# Shaping a minibinder for an IrrE-like domain

A surface of oily side chains mixed with charged ones poses a double problem: a binder has to cover the hydrophobic parts snugly without stranding polar groups away from water. This site, on an IrrE N-terminal-like domain-containing protein from Methylobacterium, is such a surface. It is mostly helical, with leucines and aromatic rings alongside several arginines.

The target sequence: MPESIIVRSTNDFTIFLPSVTSVVRDRFTIAHELGHLFLHYAMIVRNFPGAMMIATRWVKEDNDDLKRAEWEANWFAAAFLMPAAKFKKCLEENDGHVNVVAVQFGVSPKAAEVRAQSLGLFVYA

The starting binder, a 71-residue miniprotein: MSFPSSADAAAIQSFFKGLVSVNRDSVDRSKVLEEVRAHFSDEDLSPRAREIIERLFEAFEEALERMRRRR

Here is the predicted structure of the unmutated complex.
Amino acid sequence: MPESIIVRSTNDFTIFLPSVTSVVRDRFTIAHELGHLFLHYAMIVRNFPGAMMIATRWVKEDNDDLKRAEWEANWFAAAFLMPAAKFKKCLEENDGHVNVVAVQFGVSPKAAEVRAQSLGLFVYA
Amino acid sequence: MSFPSSADAAAIQSFFKGLVSVNRDSVDRSKVLEEVRAHFSDEDLSPRAREIIERLFEAFEEALERMRRRR
């Protein structure tokens, strides 16, 4: 099964990881799927008690709602892995050197760069 | 910054249950977050569980703010 989350009930969810990945990749995937749990399933279950939800990360469809849900899950993952105040402090202490900051937070350099841009922070080139 | 493992599942599930129990008609983000915080205020949480829940709380708060900006 691709990277995904299956929520069967408020007490039963499963996150599926690929069999061959890096620790950094797994951390982001788990955080991403928690984003679906908290942002999307919590809303569904309030309106439809007992509902199940399946969200897969690699849905490439002409469905704007699914694409938006994936973007929202990515935002949650970035915020969870790289809390704004701590991330800003670390980036400033390292003079904008994103590669060093990425190691500190256990994320890819690209994820840290995107986070810095989203927060309007300086990145050394 | 420690990352959650399977040992933290109870804390994650407790946070999720808190979110589900919040009044769906709440129009104020601070009221939603206040109710979630109240859900955990009386719980006997280990230091690790408290750390995970606070971190989830902060991430949820930021995500909600970003979702409002897109409306």
């Amino acid at each position: 099964m691709p990277e995904s989350i299956i929520v069967r009930s408020t007490n039963d969810f499963t996150i599926f990881l690929p069999s061959v990945t890096s620790v950094v990749r797994d951390r982001f995937t788990i955080a991403h799927e928690l984003g679906h749990l908290f942002l999307h399933y919590a809303m569904i279950v309030r309106n439809f008690p007992g509902a199940m939800m399946i969200a897969t990360r690699w849905v490439k469809e002409d469905n704007d709602d699914l694409k938006r849900a994936e973007w929202e899950a990515n935002w949650f993952a970035a915020a969870f892995l790289m809390p704004a105040a701590k991330f800003k402090k670390c980036l400033e202490e390292n003079d904008g050197h994103v590669n060093v900051v990425a190691v500190q937070f256990g994320v890819s350099p690209k994820a840290a760069e995107v986070r810095a841009q989203s927060l309007g922070l300086f990145v050394y080139a | 910054m420690s990352f959650p493992s399977s040992a933290d599942a109870a804390a994650i599930q407790s946070f999720f249950k808190g979110l589900v129990s919040v009044n769906r008609d709440s129009v104020d983000r601070s009221k939603v977050l206040e109710e979630v915080r109240a859900h955990f205020s009386d719980e006997d949480l280990s230091p690790r569980a408290r750390e995970i829940i606070e971190r989830l709380f902060e991430a949820f708060e930021e995500a909600l703010e970003r979702m409002r900006r897109r409306r």

Every structure and binding outcome here is a computational prediction, not a measurement.

The binder's first helix lays Phe15, Phe16 and Leu19 against the target's Phe38, while its third helix runs along the target's Trp75, Phe76, Ala79 and Phe80. Each variant edits the working design, meaning the best binder so far, and is compared with it.

## 1. Does changing arginine 55 to glutamine damage the interface?

No, it likely benefits binding. In the binder's third helix, Arg55 rests on the target's Phe80 and hydrogen bonds to its backbone. Glutamine does both and also touches the target's Pro83, while binder Met67 picks up the target's Leu39 and Trp75. A neutral amide appears sufficient here, and Gln55 joins the working design.

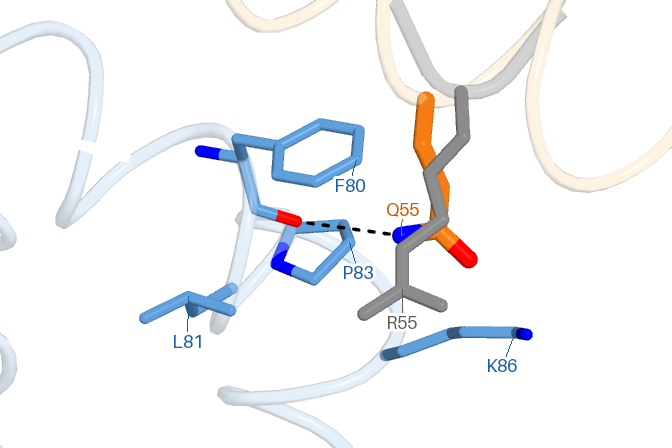
Arginine 55 to glutamine near the target's Phe80 and Pro83, with the old side chain gray, the new one orange and target residues blue. The close-ups each come from a single predicted structure, whose polar contacts are dashed; some don't hold up in repeat predictions, and the text doesn't count them.

## 2. Is binding preserved with phenylalanines 15 and 16 to tyrosine, plus arginine 66 to histidine?

No, it is predicted to fall. Both first-helix rings keep their partners, and Tyr16 adds the target's Phe13. His66 stays on the target's Trp75, reaches Trp71 and removes a positive charge near Arg115, but binder Met67 loses Trp75. Hydroxyls may be costly in a hydrophobic patch, though no single edit can be blamed.

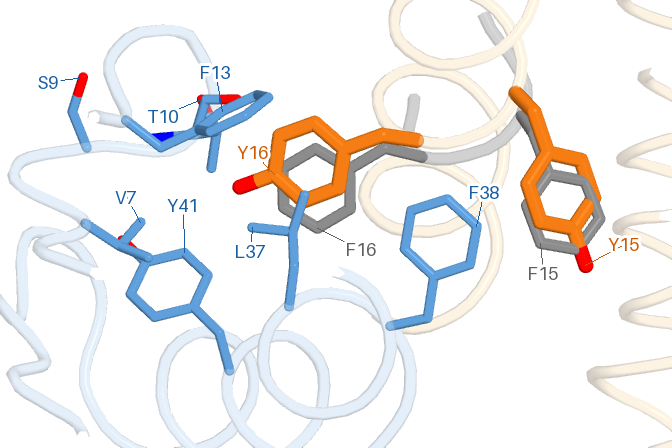
Phenylalanines 15 and 16 to tyrosine, with the target's Phe13, Leu37, Phe38 and Tyr41.

## 3. Does glutamate 62 to leucine make a weaker or stronger partner?

Far weaker, the prediction suggests. From the third helix, Glu62 lies against the target's Ala79 and forms a salt bridge with Arg115. Leucine cannot pair with that charge, a plausible cause, although the variant's position on the target is too uncertain to inspect.

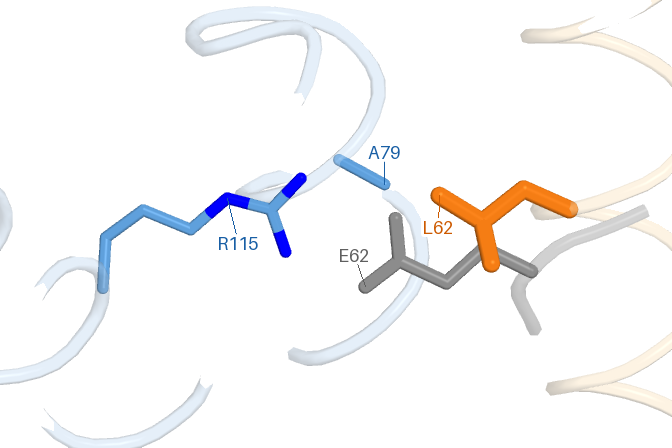
Glutamate 62 to leucine, laid onto the earlier design's pose beside the target's Ala79 and Arg115.

## 4. Does the asparagine 23 to phenylalanine variant bind less well?

Yes, less well in the model. Asn23, in the loop after the binder's first helix, has no consistent target contact, and the variant has no reliable placement. Contacts do not explain the loss, but a large ring may disturb a loop suited to a small polar residue.

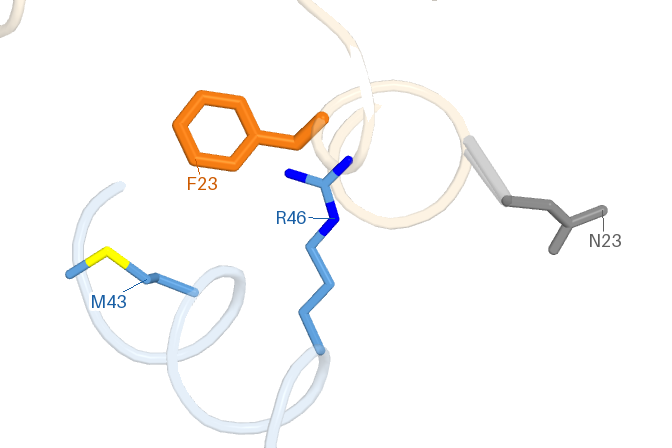
Asparagine 23 to phenylalanine, laid onto the earlier design's pose near the target's Met43 and Arg46.

## 5. Might isoleucine 12 to leucine be expected to weaken binding?

Yes, much poorer binding is expected. Ile12, in the first helix, only grazes the target's Phe13, Leu34 and Phe38, yet with leucine the complex cannot be placed with confidence. The two side chains are equally large and similarly oily, so the position of the branch probably matters, either against the target or within the binder.

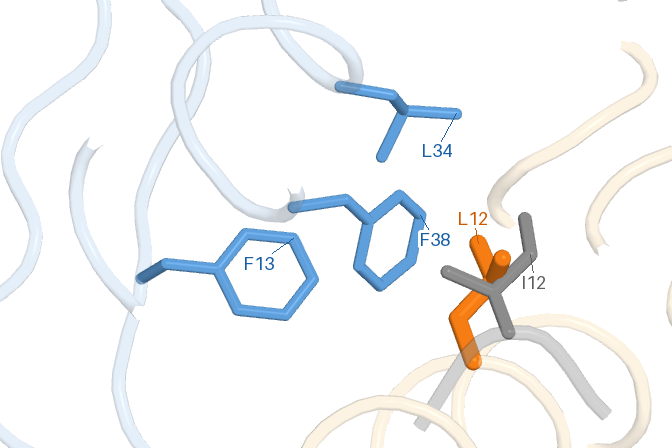
Isoleucine 12 to leucine, with the target's Phe13, Leu34 and Phe38.

## 6. Does arginine 70 to histidine make the association less stable?

No, the modelled association becomes more stable. At the end of the third helix, Arg70 leans on the target's Trp75. Histidine keeps that contact and adds a hydrogen bond, involving backbone, with the target's Arg68. A compact, mostly neutral ring may be a better neighbor for that arginine. His70 is carried forward.

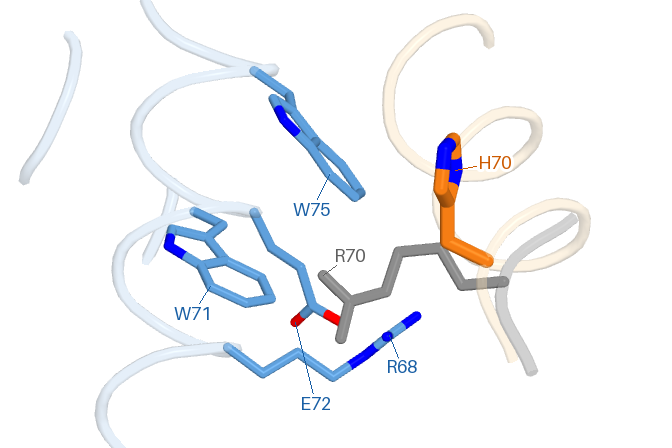
Arginine 70 to histidine among the target's Arg68, Trp71, Glu72 and Trp75.

## 7. Do lysine 17 to arginine and arginines 66 and 71 to lysine harm the interface?

Yes, binding likely suffers. All three edits conserve charge and contacts: on the target, position 17 still brushes Asn11, position 66 meets Trp75 and position 71 skims Arg68. However, the binder's Met67 and His70 both lose Trp75. That thinner cover may explain the drop, but the responsible edit is unclear.

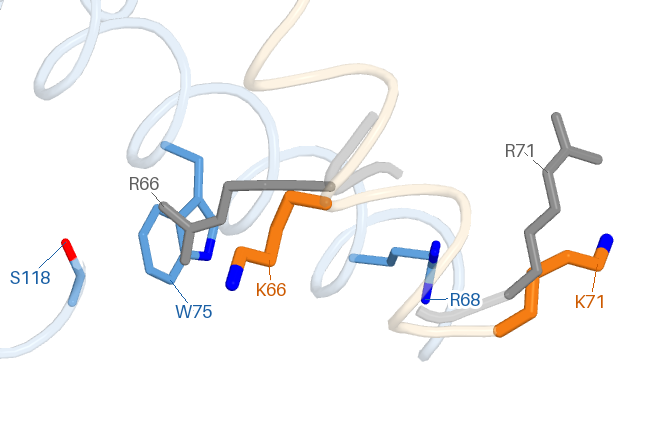
Arginines 66 and 71 to lysine, with the target's Arg68, Trp75 and Ser118.

## 8. Is binding preserved with alanine 63 to isoleucine?

No, predicted binding is reduced. Ala63 tucks the third helix against the target's Leu39 and Phe76. Isoleucine keeps Leu39 but trades Phe76 for Trp75. Binder Glu62 gains a hydrogen bond to Trp75 while slipping off Ala79, and binder Met67 loses Leu39 and its bond with Arg68. The extra bulk seems to shift the helix out of its seat.

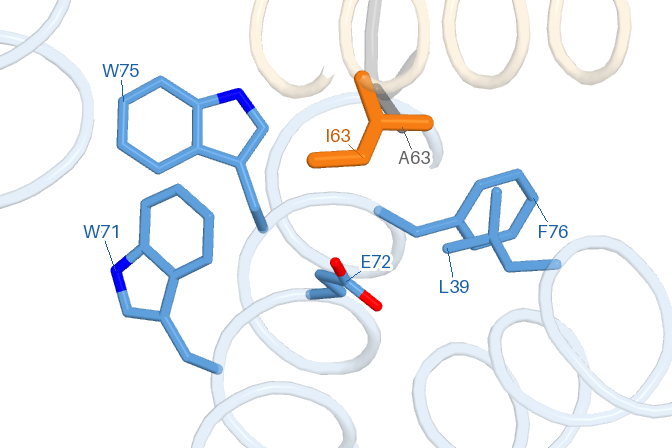
Alanine 63 to isoleucine, facing the target's Leu39, Trp75 and Phe76.

## 9. Do asparagine 23 to methionine, arginine 24 to leucine and glutamate 62 to proline make a weaker or stronger partner?

Much weaker, by prediction, with no dependable binding geometry. In the working design, loop residues Asn23 and Arg24 lie near the target's Arg46 and against Met43, respectively. The edits make that loop oilier, remove the salt bridge to the target's Arg115 and put proline inside a helix. Any of these could contribute.

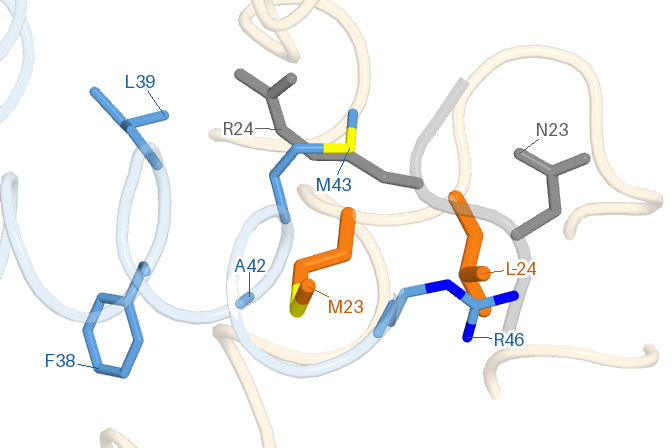
Asparagine 23 to methionine and arginine 24 to leucine, laid onto the earlier design's pose by the target's Met43 and Arg46.

## 10. Does the arginine 66 to methionine variant bind less well?

No, it is predicted to bind about as well. Methionine lies on the target's Trp75 as arginine does, suggesting that the charge is dispensable. Binder Met67 and His70 lose that ring, but His70 finds the target's Trp71, and binder Glu62 and Lys17 gain hydrogen bonds to Trp75 and Asn11. These shifts may cancel out. The working design keeps Arg66.

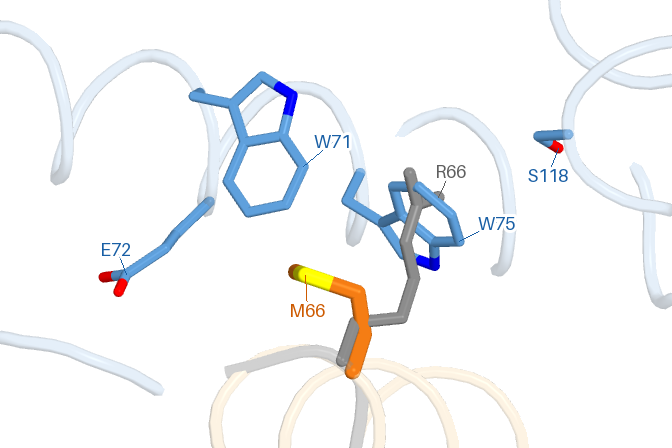
Arginine 66 to methionine, with the target's Trp71, Glu72 and Trp75.

## 11. Might alanine 9 to tryptophan, lysine 17 to glutamine and arginine 71 to glutamine be expected to weaken binding?

No, this variant should bind far better. Ala9, in the first helix, has no lasting target contact, whereas tryptophan reaches the target's Phe13 and Ile30. Gln17 hydrogen bonds to the backbone of the target's Thr10, replacing a faint touch on Asn11, and Gln71 still only skims Arg68.

Binder Leu19 also gains the target's Ala42, and both Leu19 and binder Val32 engage Arg46. Covering more hydrophobic surface is an appealing explanation, but this variant cannot apportion credit. All three edits enter the working design.

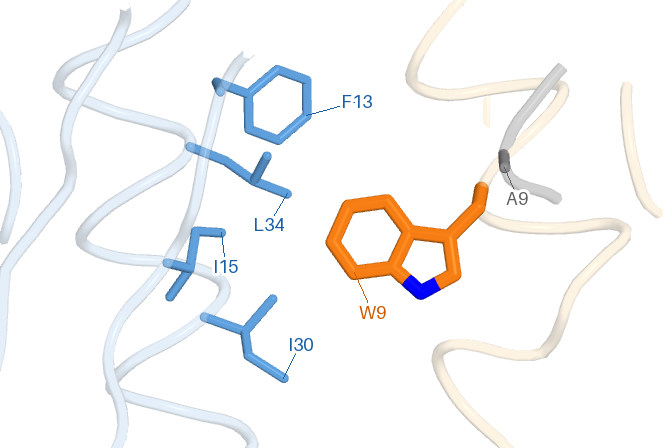
Alanine 9 to tryptophan, with the target's Phe13, Ile15, Ile30 and Leu34.

## 12. Does glutamate 62 to proline make the association less stable?

Yes, far less stable in the prediction, which settles on no convincing arrangement. Proline gives up the salt bridge to the target's Arg115 and cannot donate a helical backbone hydrogen bond. Since leucine also fares badly, the missing carboxylate is the likely common cause. This edit alone could account for variant 9's result.

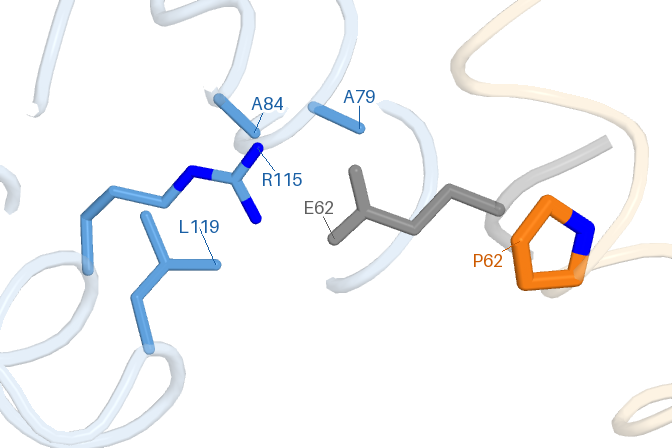
Glutamate 62 to proline, laid onto the earlier design's pose near the target's Ala79 and Arg115.

## 13. Does isoleucine 12 to phenylalanine damage the interface?

Yes, binding likely suffers greatly. Ile12 now sits against the target's Leu34, and phenylalanine keeps that contact while adding Phe80. But the binder's Leu19 and Val32 lose their hold on the target's Arg46. As with leucine, a poor match of shape may be unsettling the wider interface.

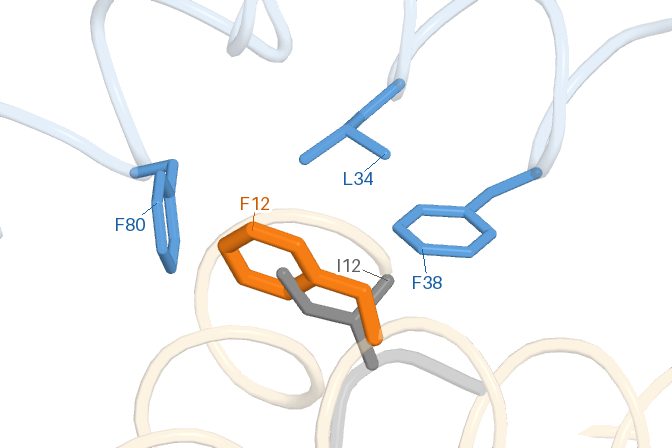
Isoleucine 12 to phenylalanine among the target's Leu34, Phe38 and Phe80.

## 14. Is binding preserved with isoleucine 12 to lysine, valine 27 to threonine and isoleucine 52 to leucine?

No, predicted binding drops sharply, and no trustworthy complex emerges. Binder Val27, in a loop, only grazes the target's Met43 and Asn47, as third-helix Ile52 does Phe80. Lys12 would bring a charge up to the target's Leu34. The earlier edits at position 12 make it the main suspect, though it is not isolated here.

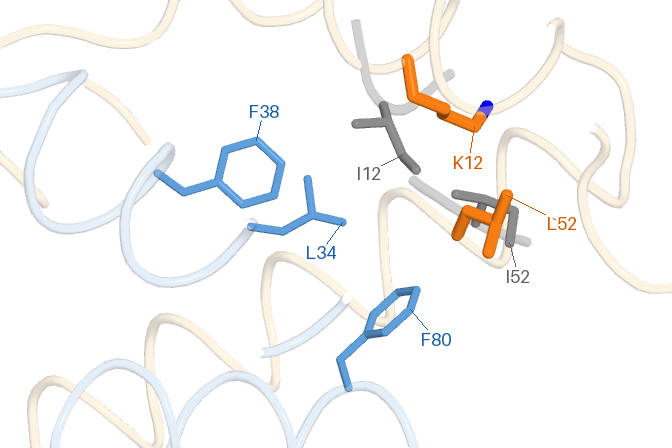
Isoleucine 12 to lysine and isoleucine 52 to leucine, laid onto the earlier design's pose by the target's Leu34, Phe38 and Phe80.

## 15. Does tryptophan 9 to valine make a weaker or stronger partner?

Far weaker, the model indicates. Valine is hydrophobic but, like the original alanine, too short to hold the target's Phe13 and Ile30. Binder Val32 also loses the target's Arg46. With both glutamines from variant 11 still present, this points to tryptophan as a major source of that gain.

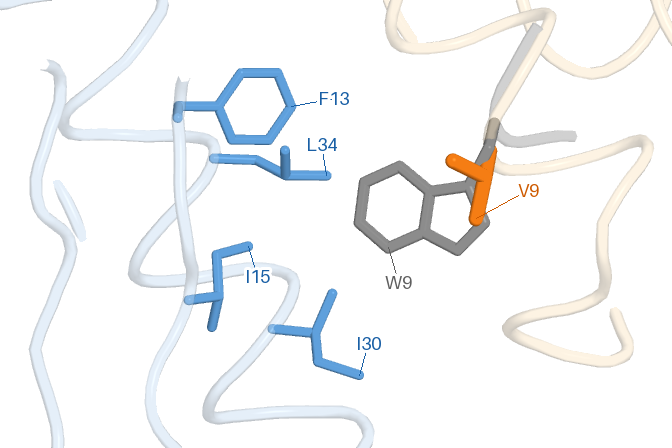
Tryptophan 9 to valine, with the target's Phe13, Ile15, Ile30 and Leu34.

## 16. Does the alanine 59 to phenylalanine variant bind less well?

Yes, it is predicted to bind much less well. Ala59, in the third helix, nestles among the target's Phe76, Ala79 and Phe80. The variant cannot be positioned reliably, but the likely trouble is space: a snug site for a methyl group leaves little room for a ring.

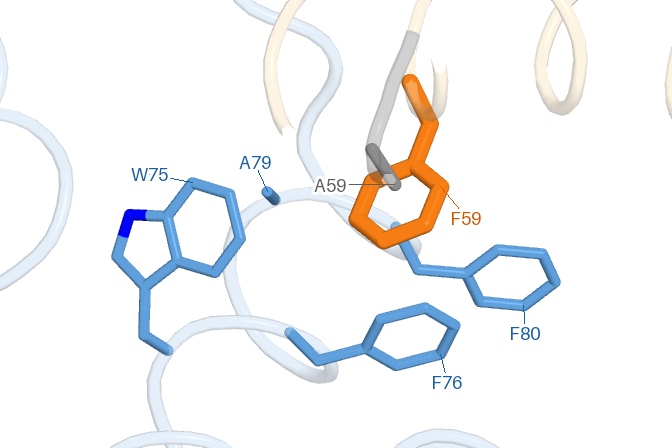
Alanine 59 to phenylalanine, with the target's Phe76, Ala79 and Phe80.

## 17. Might phenylalanine 16 to asparagine, valine 27 to proline and arginine 66 to methionine be expected to weaken binding?

No, binding should be similar. Asn16 gives up the target's Tyr41 and Ala42, keeps Leu37 and Phe38, and hydrogen bonds to the backbone of Thr10. Pro27 brushes the target's Arg46 instead of Met43 and Asn47, while Met66 stays on Trp75.

Elsewhere, binder Trp9 and Gln13 gain the target's Ile15 and Phe13, and binder Gln17 switches from Thr10 to Asn11. These may offset the smaller side chain and the Arg46 contacts lost by binder Leu19 and Val32. The working design is unchanged.

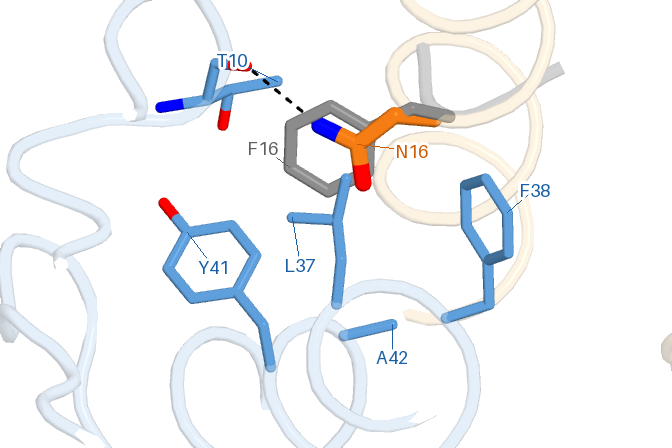
Phenylalanine 16 to asparagine, with the target's Thr10, Leu37, Phe38, Tyr41 and Ala42.

## 18. Does phenylalanine 3 to aspartate make the association less stable?

Yes, the computed association is much less stable. Phe3, in the binder's N-terminal loop, rests on the target's Phe80, whereas aspartate finds no steady partner. Binder Pro4 loses the target's Ile30, and binder Leu19 loses Ala42 and Arg46, despite new contacts from binder Gln17 and Leu64. The ring probably anchors this loop in a way a small charged group cannot.

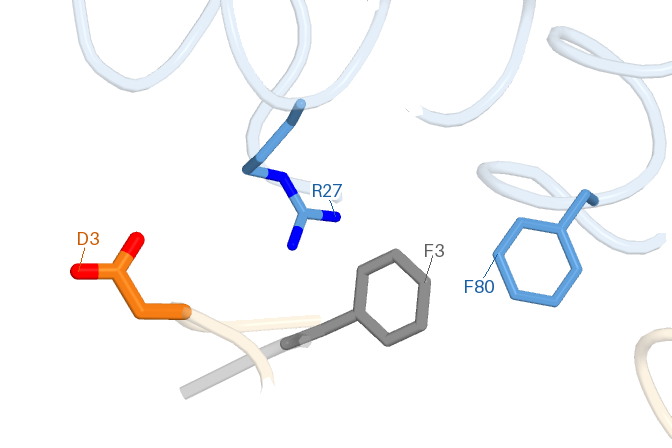
Phenylalanine 3 to aspartate near the target's Arg27 and Phe80.

## What this target wants

The best design is variant 11, which has a confidently modelled interface and is predicted to bind far better than the start. It carries alanine 9 to tryptophan, lysine 17 to glutamine, arginine 55 to glutamine, arginine 70 to histidine and arginine 71 to glutamine.

Its sequence: MSFPSSADWAAIQSFFQGLVSVNRDSVDRSKVLEEVRAHFSDEDLSPRAREIIEQLFEAFEEALERMRRHQ

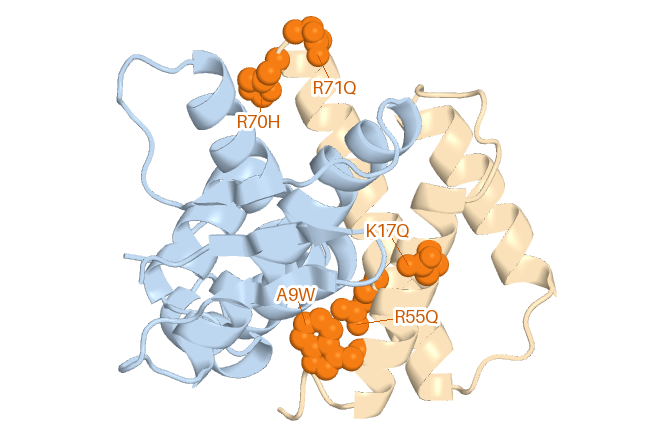
The whole final complex, with the target pale blue, the binder pale orange and the side chains that differ from the start as orange spheres.

Toward the binder's N-terminus, the predictions favor hydrophobic side chains of particular shapes: phenylalanine at 3 for the target's Phe80, tryptophan at 9 to reach Phe13 and Ile30, and isoleucine at 12 against Leu34. Binder Phe15, Phe16, Leu19, Leu56 and Phe60 surround the target's Phe38, although position 16 accepts asparagine alongside other edits.

Along the third helix, they favor small alanines at 59 and 63 against the target's Phe76, and glutamate at 62 to pair with Arg115. Glutamine at 55 suits the target's Phe80 backbone, and histidine at 70 suits Arg68 and Trp75. Position 66 covers Trp75 with either arginine or methionine.

The predictions argue against adding bulk at 59 or 63, shrinking 9, reshaping 12, putting aspartate at 3 or a large ring at 23, and giving up the negative charge at 62.